Our target is a bacterial four-helix bundle protein: MKFEDLEVWKTSVELSILVYKQTKTLTDYGFKDQITRSALSIPSNIAEGFDRESNKETLYFLSVAKASCAELRTQIIIGEKVPFLNNEFSEYAKNETLKITTMLKALIRSRRSFN

Our starting binder is a nanobody, or VHH: EVQLVESGGGVVQPGGSLRLSCAASGFSLEFHTLYWYRQAAGIERELIASIKPVGRAYYADSVKGRFTISRDNSENTMYLQMNSLRAEDTGLYYCVKLKKPYTDISEIETFGHWGQGTLVTVSS

Structure prediction before any mutation:
Amino acid sequence: MKFEDLEVWKTSVELSILVYKQTKTLTDYGFKDQITRSALSIPSNIAEGFDRESNKETLYFLSVAKASCAELRTQIIIGEKVPFLNNEFSEYAKNETLKITTMLKALIRSRRSFN
Amino acid sequence: EVQLVESGGGVVQPGGSLRLSCAASGFSLEFHTLYWYRQAAGIERELIASIKPVGRAYYADSVKGRFTISRDNSENTMYLQMNSLRAEDTGLYYCVKLKKPYTDISEIETFGHWGQGTLVTVSS
Repeated sequence: MKFEDLEVWKTSVELSILVYKQTKTLTDYGFKDQITRSALSIPSNIAEGFDRESNKETLYFLSVAKASCAELRTQIIIGEKVPFLNNEFSEYAKNETLKITTMLKALIRSRRSFN
Repeated sequence: EVQLVESGGGVVQPGGSLRLSCAASGFSLEFHTLYWYRQAAGIERELIASIKPVGRAYYADSVKGRFTISRDNSENTMYLQMNSLRAEDTGLYYCVKLKKPYTDISEIETFGHWGQGTLVTVSS
């Protein structure tokens, strides 16, 4: 099973693409830089963790992905209110961060039961 | 005001093709998963395809390889290209979106925005 087959990886890639598109014309370069890094970090760390041979390393990278997702969710909430982000996108993206967090929690829980 | 309007249905011979359109208004389809359902006379609605915001598609086994779902965000329109049509594909075709971005799909009958449908008849 490749990491590309994981629903959580697919979902986080798609959200990253939308974050890049929705911030493409933003001139607040500090916010733009941080939110795109947070978004990209999610699927990158899922992929890195899934390729590890050690379960301990896998859990570490999945934990980092989950933390990046929380960071992204915070940035979306801020971006909506400033505003930097479209409201309809922001509602969609907040819901996607909840789905990703839920999937990461389940995956981490499942991997902890590995001997 | 959310509105979905299907078009492109018609009568076609077995093996033929049709392209259905779903014009959306009152919302941007860019940030919604969109669905095609069909209903043959006297039987329950069947989910046949869906498309996520960045274009990842899902197909029921009954149509996989023959139907292609797509979207054009600049025209706020979703499409269903139907090839190699069979008599069993006859029915009323609906496009649907969930009223909230994170509504469970099992609730689509109650909490979906449904179009009025476009009729596809496959007959010789």

Residues are numbered sequentially along each chain, without an antibody numbering scheme. The structures and binding outcomes are all predictions, with no experimental measurements behind them.

The site is mostly helical, with hydrophobic side chains set among charged and polar ones. From the binder's CDR1 loop, F31 rests against target Q22, E88 and F89, and H32 hydrogen-bonds to target E88. In CDR2, P53 meets target Y92, V54 lies against target E14, I17 and L18, and the binder's K52 and R56 pair with glutamates. From CDR3, Y102 reaches target N95.

## Variant 1: V54L

We begin in CDR2 with V54L, lengthening the valine that lies against target E14, I17 and L18. Predicted affinity rises, and this becomes the best design so far. Leucine touches the same residues, so its extra carbon probably fills this largely hydrophobic patch more snugly.

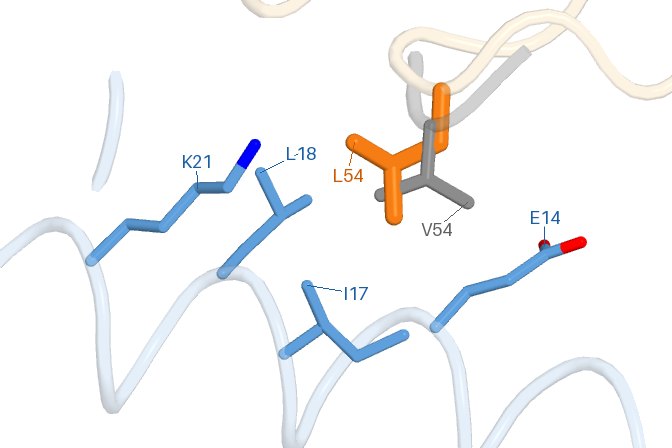
V54L, with the old side chain in gray, the new one in orange, and target E14, I17, L18 and K21 in blue. Only one of the repeated predictions is pictured each time, with dashes for its possible hydrogen bonds; the text counts only contacts that most of the models share.

## Variant 2: Y102F

With L54 in place, Y102F removes the hydroxyl from a CDR3 tyrosine that leans on target N95 and shares a backbone hydrogen bond with it. Predicted affinity is about the same, so tyrosine stays. Phenylalanine only grazes N95, which suggests that the original contact contributes little.

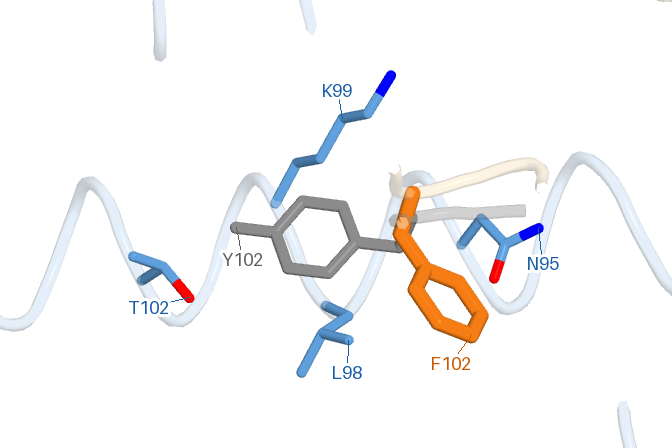
Y102F beside target N95, L98, K99 and T102.

## Variant 3: R56Y

Binder R56, in CDR2, forms salt bridges with target E7 and E14 and lies along target K10, despite their shared positive charge. The edit is R56Y. Predicted affinity falls sharply, and we keep arginine. The variant cannot be placed reliably on the target, plausibly because a neutral ring cannot replace those charge pairs.

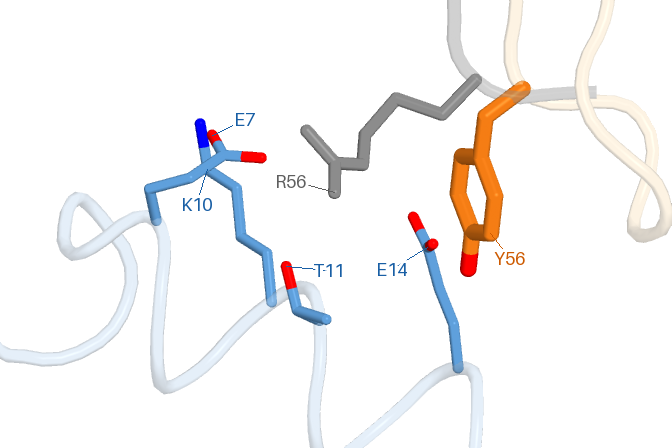
R56Y with target E7, K10, T11 and E14.

## Variant 4: R56W

R56W puts a larger ring in place of the same arginine, the partner of target E7 and E14. This is predicted to diminish binding greatly, and the edit is dropped. There is no trustworthy pose to inspect, but extra surface seems a poor substitute for a flexible, charged side chain.

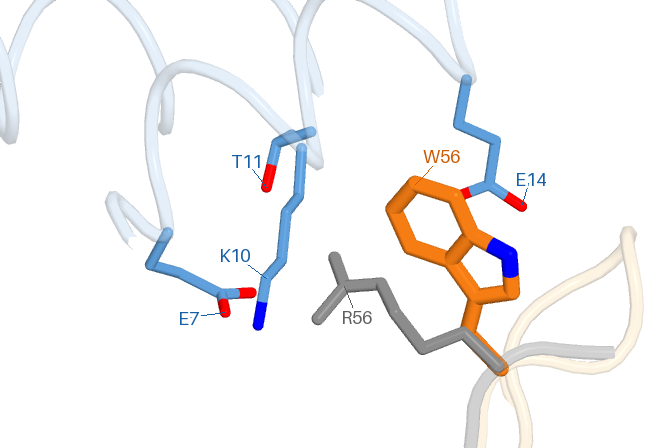
R56W near target E7, K10, T11 and E14.

## Variant 5: F27I

Over in CDR1, F27I replaces a phenylalanine that just brushes target E88. Predicted affinity holds steady, and F27 remains. Isoleucine makes equally faint contact, so this position probably lies too far toward the edge for the swap to matter.

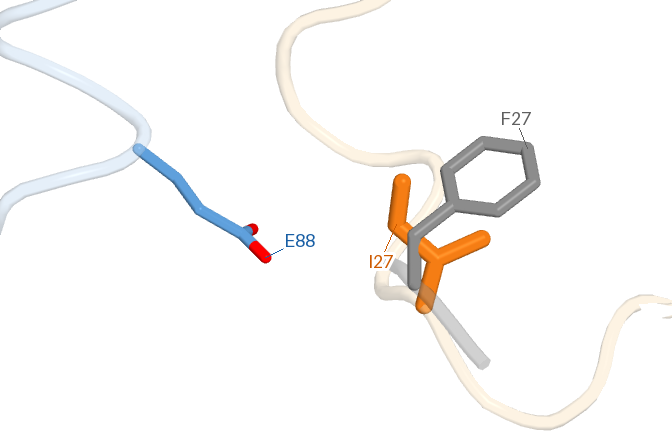
F27I and target E88.

## Variant 6: F31I

In the best design so far, the ring of CDR1's F31 sits against target Q22, E88, F89 and Y92. F31I exchanges it for a smaller, branched side chain. Predicted affinity falls, so we keep phenylalanine. Isoleucine retains E88 and F89 but loses Q22 and Y92. That lost coverage apparently outweighs a salt bridge gained between binder K52 and target E14.

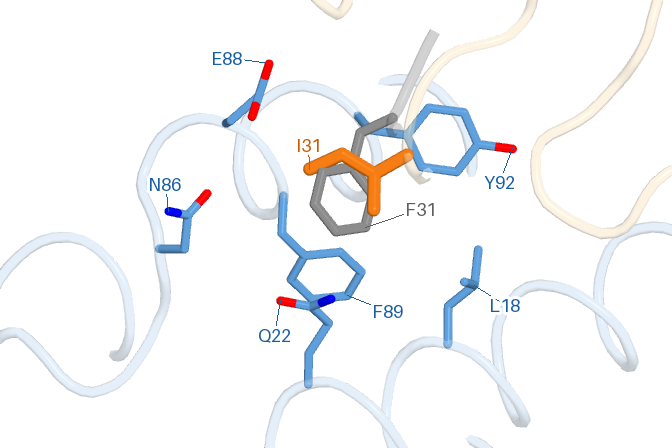
F31I among target L18, Q22, N86, E88, F89 and Y92.

## Variant 7: K52H

Back in CDR2, K52H replaces a lysine that makes a salt bridge with target E7 and a hydrogen bond with target T11. The edit is predicted to diminish binding and is set aside. Histidine only skims target E7 and E14. Being shorter and mostly uncharged at neutral pH, it is likely a poor partner for these glutamates.

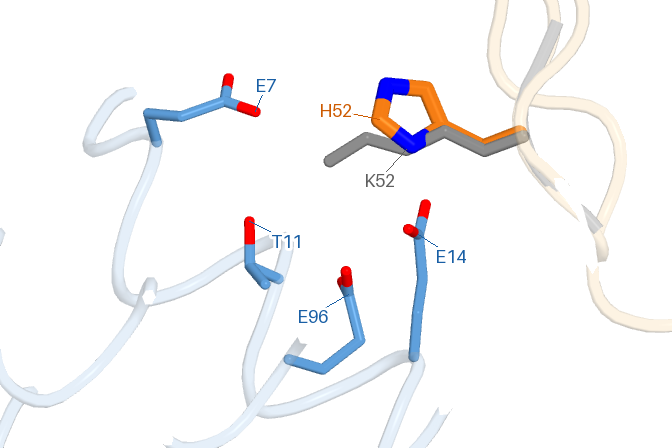
K52H with target E7, T11, E14 and E96.

## Variant 8: R56H

What about histidine in place of the arginine that bridges target E7 and E14? With R56H, predicted affinity falls steeply, and arginine stays. No dependable binding arrangement emerges. Histidine can make hydrogen bonds, but it presumably lacks the reach and steady charge to hold both glutamates.

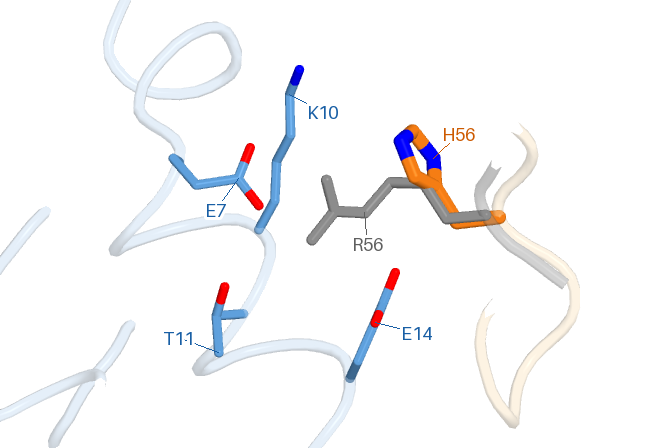
R56H beside target E7, K10, T11 and E14.

## Variant 9: Y102L

Y102L takes the whole aromatic ring from the CDR3 residue that rests on target N95. Predicted affinity hardly moves, and we stay with tyrosine. Leucine makes only glancing contact with target N95 and K99, and binder P101 loses its packing against target E91. Neither the ring nor that neighboring contact appears essential.

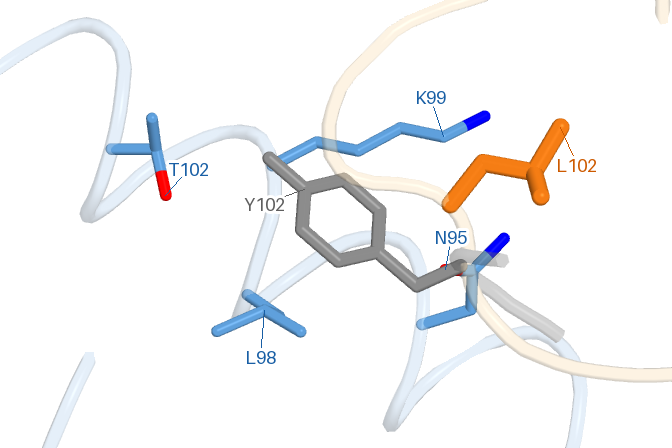
Y102L near target N95, L98, K99 and T102.

## Variant 10: F31L

F31L tries leucine where the CDR1 phenylalanine spans target Q22, E88, F89 and Y92. Predicted affinity falls, and F31 is retained. Like isoleucine, leucine keeps only E88 and F89, although binder Y102 gains a contact with target K94. Together, the two variants suggest that this patch suits a broad aromatic ring better than a smaller hydrophobic group.

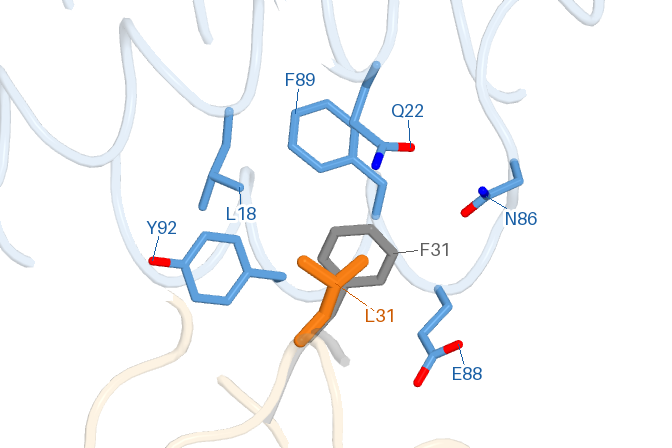
F31L among target L18, Q22, N86, E88, F89 and Y92.

## Variant 11: E30R

E30R reverses the charge of a CDR1 glutamate that lightly touches target Q22. Predicted binding is essentially unchanged, so the edit is left behind. Arginine merely brushes target N86 and forms no salt bridge with the target. Even near an acidic surface, added positive charge seems to do little without a partner.

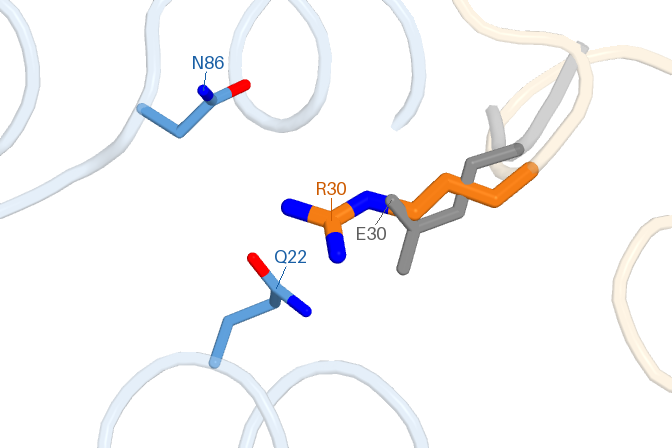
E30R with target Q22 and N86.

## Variant 12: P101L

In CDR3, P101 nestles against target E91 and N95. P101L swaps its rigid ring for a larger, more mobile side chain. Predicted affinity stays level, and the best design so far is unchanged. Leucine keeps the N95 contact and gives up E91, at no apparent net cost.

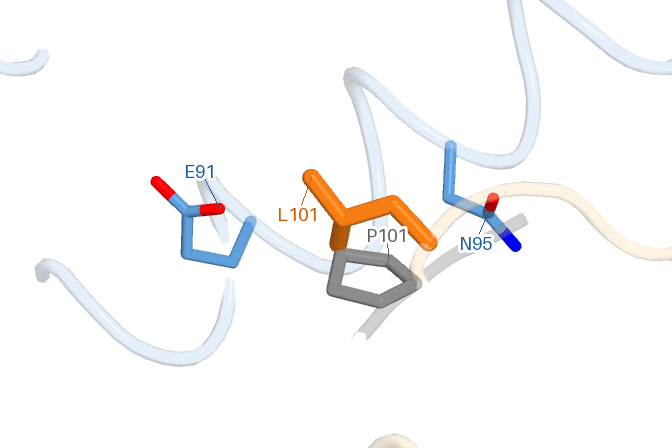
P101L beside target E91 and N95.

## Variant 13: K52R

K52R changes the shape of the positive CDR2 side chain that bonds to target E7 and T11. The edit is predicted to boost binding, and we carry it forward with L54. Arginine switches partners, lying against target E14 and forming salt bridges with both E14 and E96. Its longer reach and broad charged tip probably let it link these separate helices, outweighing any repulsion from nearby target K99.

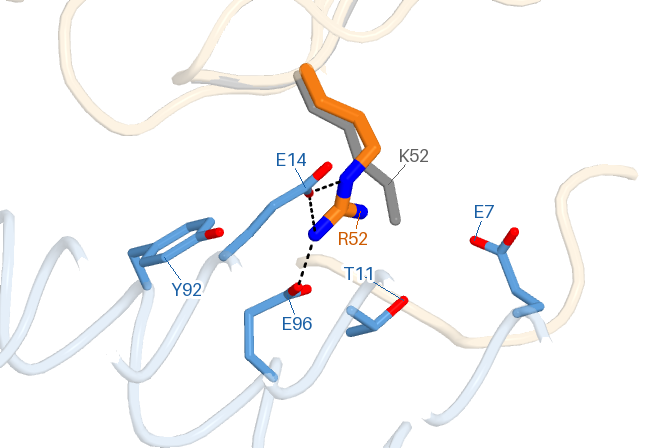
K52R among target E7, T11, E14, Y92 and E96.

## Variant 14: R56D

In this updated design, binder R56 still pairs with target E7 and E14, close to target K10. R56D reverses its charge. Predicted affinity falls a long way, and we keep R56. The pose is too uncertain to read contacts from, but repulsion from the glutamates likely overwhelms any attraction to K10.

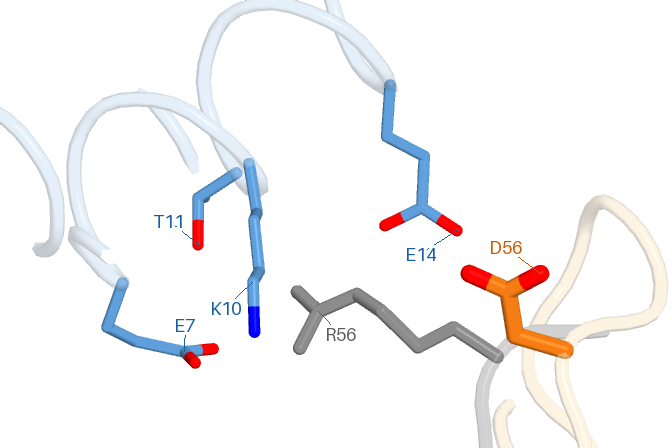
R56D with target E7, K10, T11 and E14.

## Variant 15: L54R

L54R brings a positive charge to the CDR2 position that covers target E14, I17 and L18. It is predicted to diminish binding severely, so leucine stays. The binder has no convincing placement. Although E14 offers a possible partner, pressing a charge against I17 and L18 may cost far more than that pairing could return.

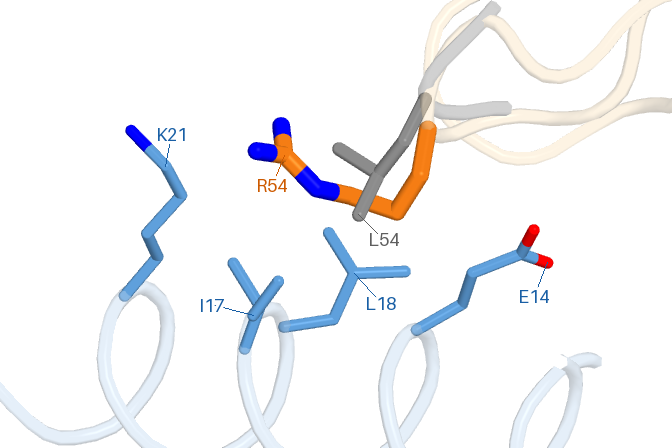
L54R beside target E14, I17, L18 and K21.

## Variant 16: P101G

P101G removes the side chain of the CDR3 proline, which now rests against target N95. Predicted affinity rises, and the edit joins L54 and R52 in the best design so far. Glycine itself scarcely meets target E91, but binder K100 now settles against E91, and binder T103 against N95. Since leucine here made no clear difference in an earlier background, glycine's unusual backbone freedom may be what lets its neighbors move in.

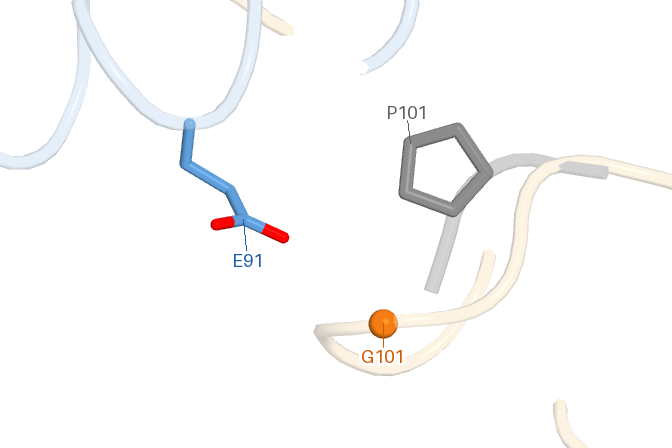
P101G near target E91, with the old binder laid onto the new pose.

## Variant 17: R52Y

R52Y puts tyrosine in place of the CDR2 arginine that links target E14 and E96. Predicted affinity falls, and arginine is retained. Tyrosine hydrogen-bonds to target E7, but the salt bridges are gone. As with histidine, the missing positive charge is the likely reason.

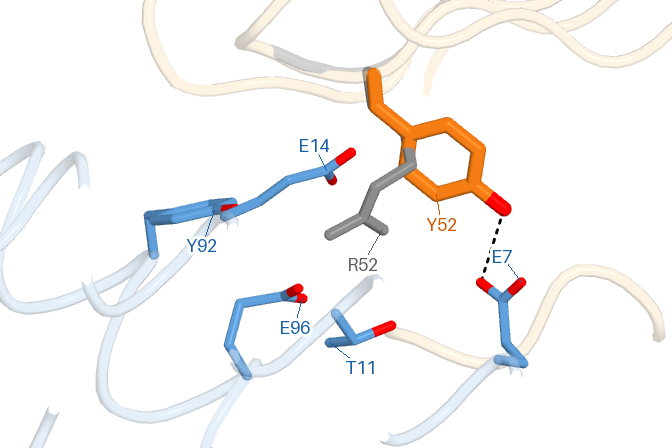
R52Y among target E7, T11, E14, Y92 and E96.

## The resulting design and its interface

The best design overall carries K52R, V54L and P101G: EVQLVESGGGVVQPGGSLRLSCAASGFSLEFHTLYWYRQAAGIERELIASIRPLGRAYYADSVKGRFTISRDNSENTMYLQMNSLRAEDTGLYYCVKLKKGYTDISEIETFGHWGQGTLVTVSS

Its predicted affinity is far above that of the starting binder, and its interface is modelled with confidence.

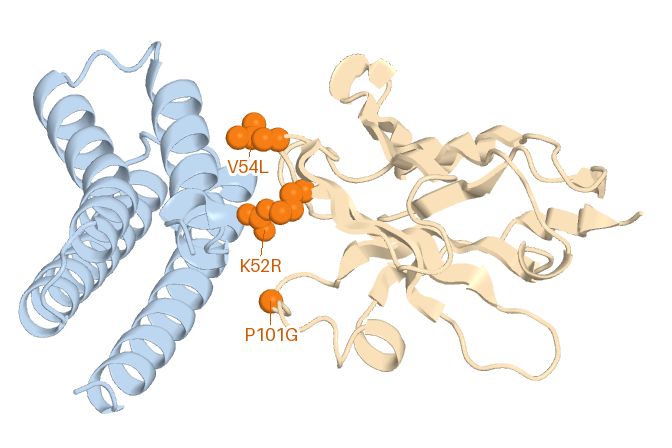
The whole final complex, with the target in pale blue, the binder in pale orange, and the changes K52R, V54L and P101G as orange spheres.

So what does this target want from a binder? The predictions favor long, positive side chains in CDR2, facing the target's glutamates. Binder R56 pairs with target E7 and E14, and every replacement tried there is heavily penalized. At binder position 52, arginine reaches target E14 and E96 and is preferred to lysine, histidine or tyrosine. Between them, position 54 calls for a hydrophobic side chain against target I17 and L18, with leucine ahead of valine.

In CDR1, the predictions favor the ring of F31, spread across target Q22, E88, F89 and Y92. Binder P53 also meets Y92, though no variant tests it. In CDR3, they favor glycine at 101, with binder K100 against target E91 and binder T103 against target N95 and K99. The edits tried at binder positions 27, 30 and 102 make little difference. What the predictions advise against is giving up the positive charge at 52 or 56, putting a charged residue like arginine at 54, or trading the ring at 31 for a smaller aliphatic side chain.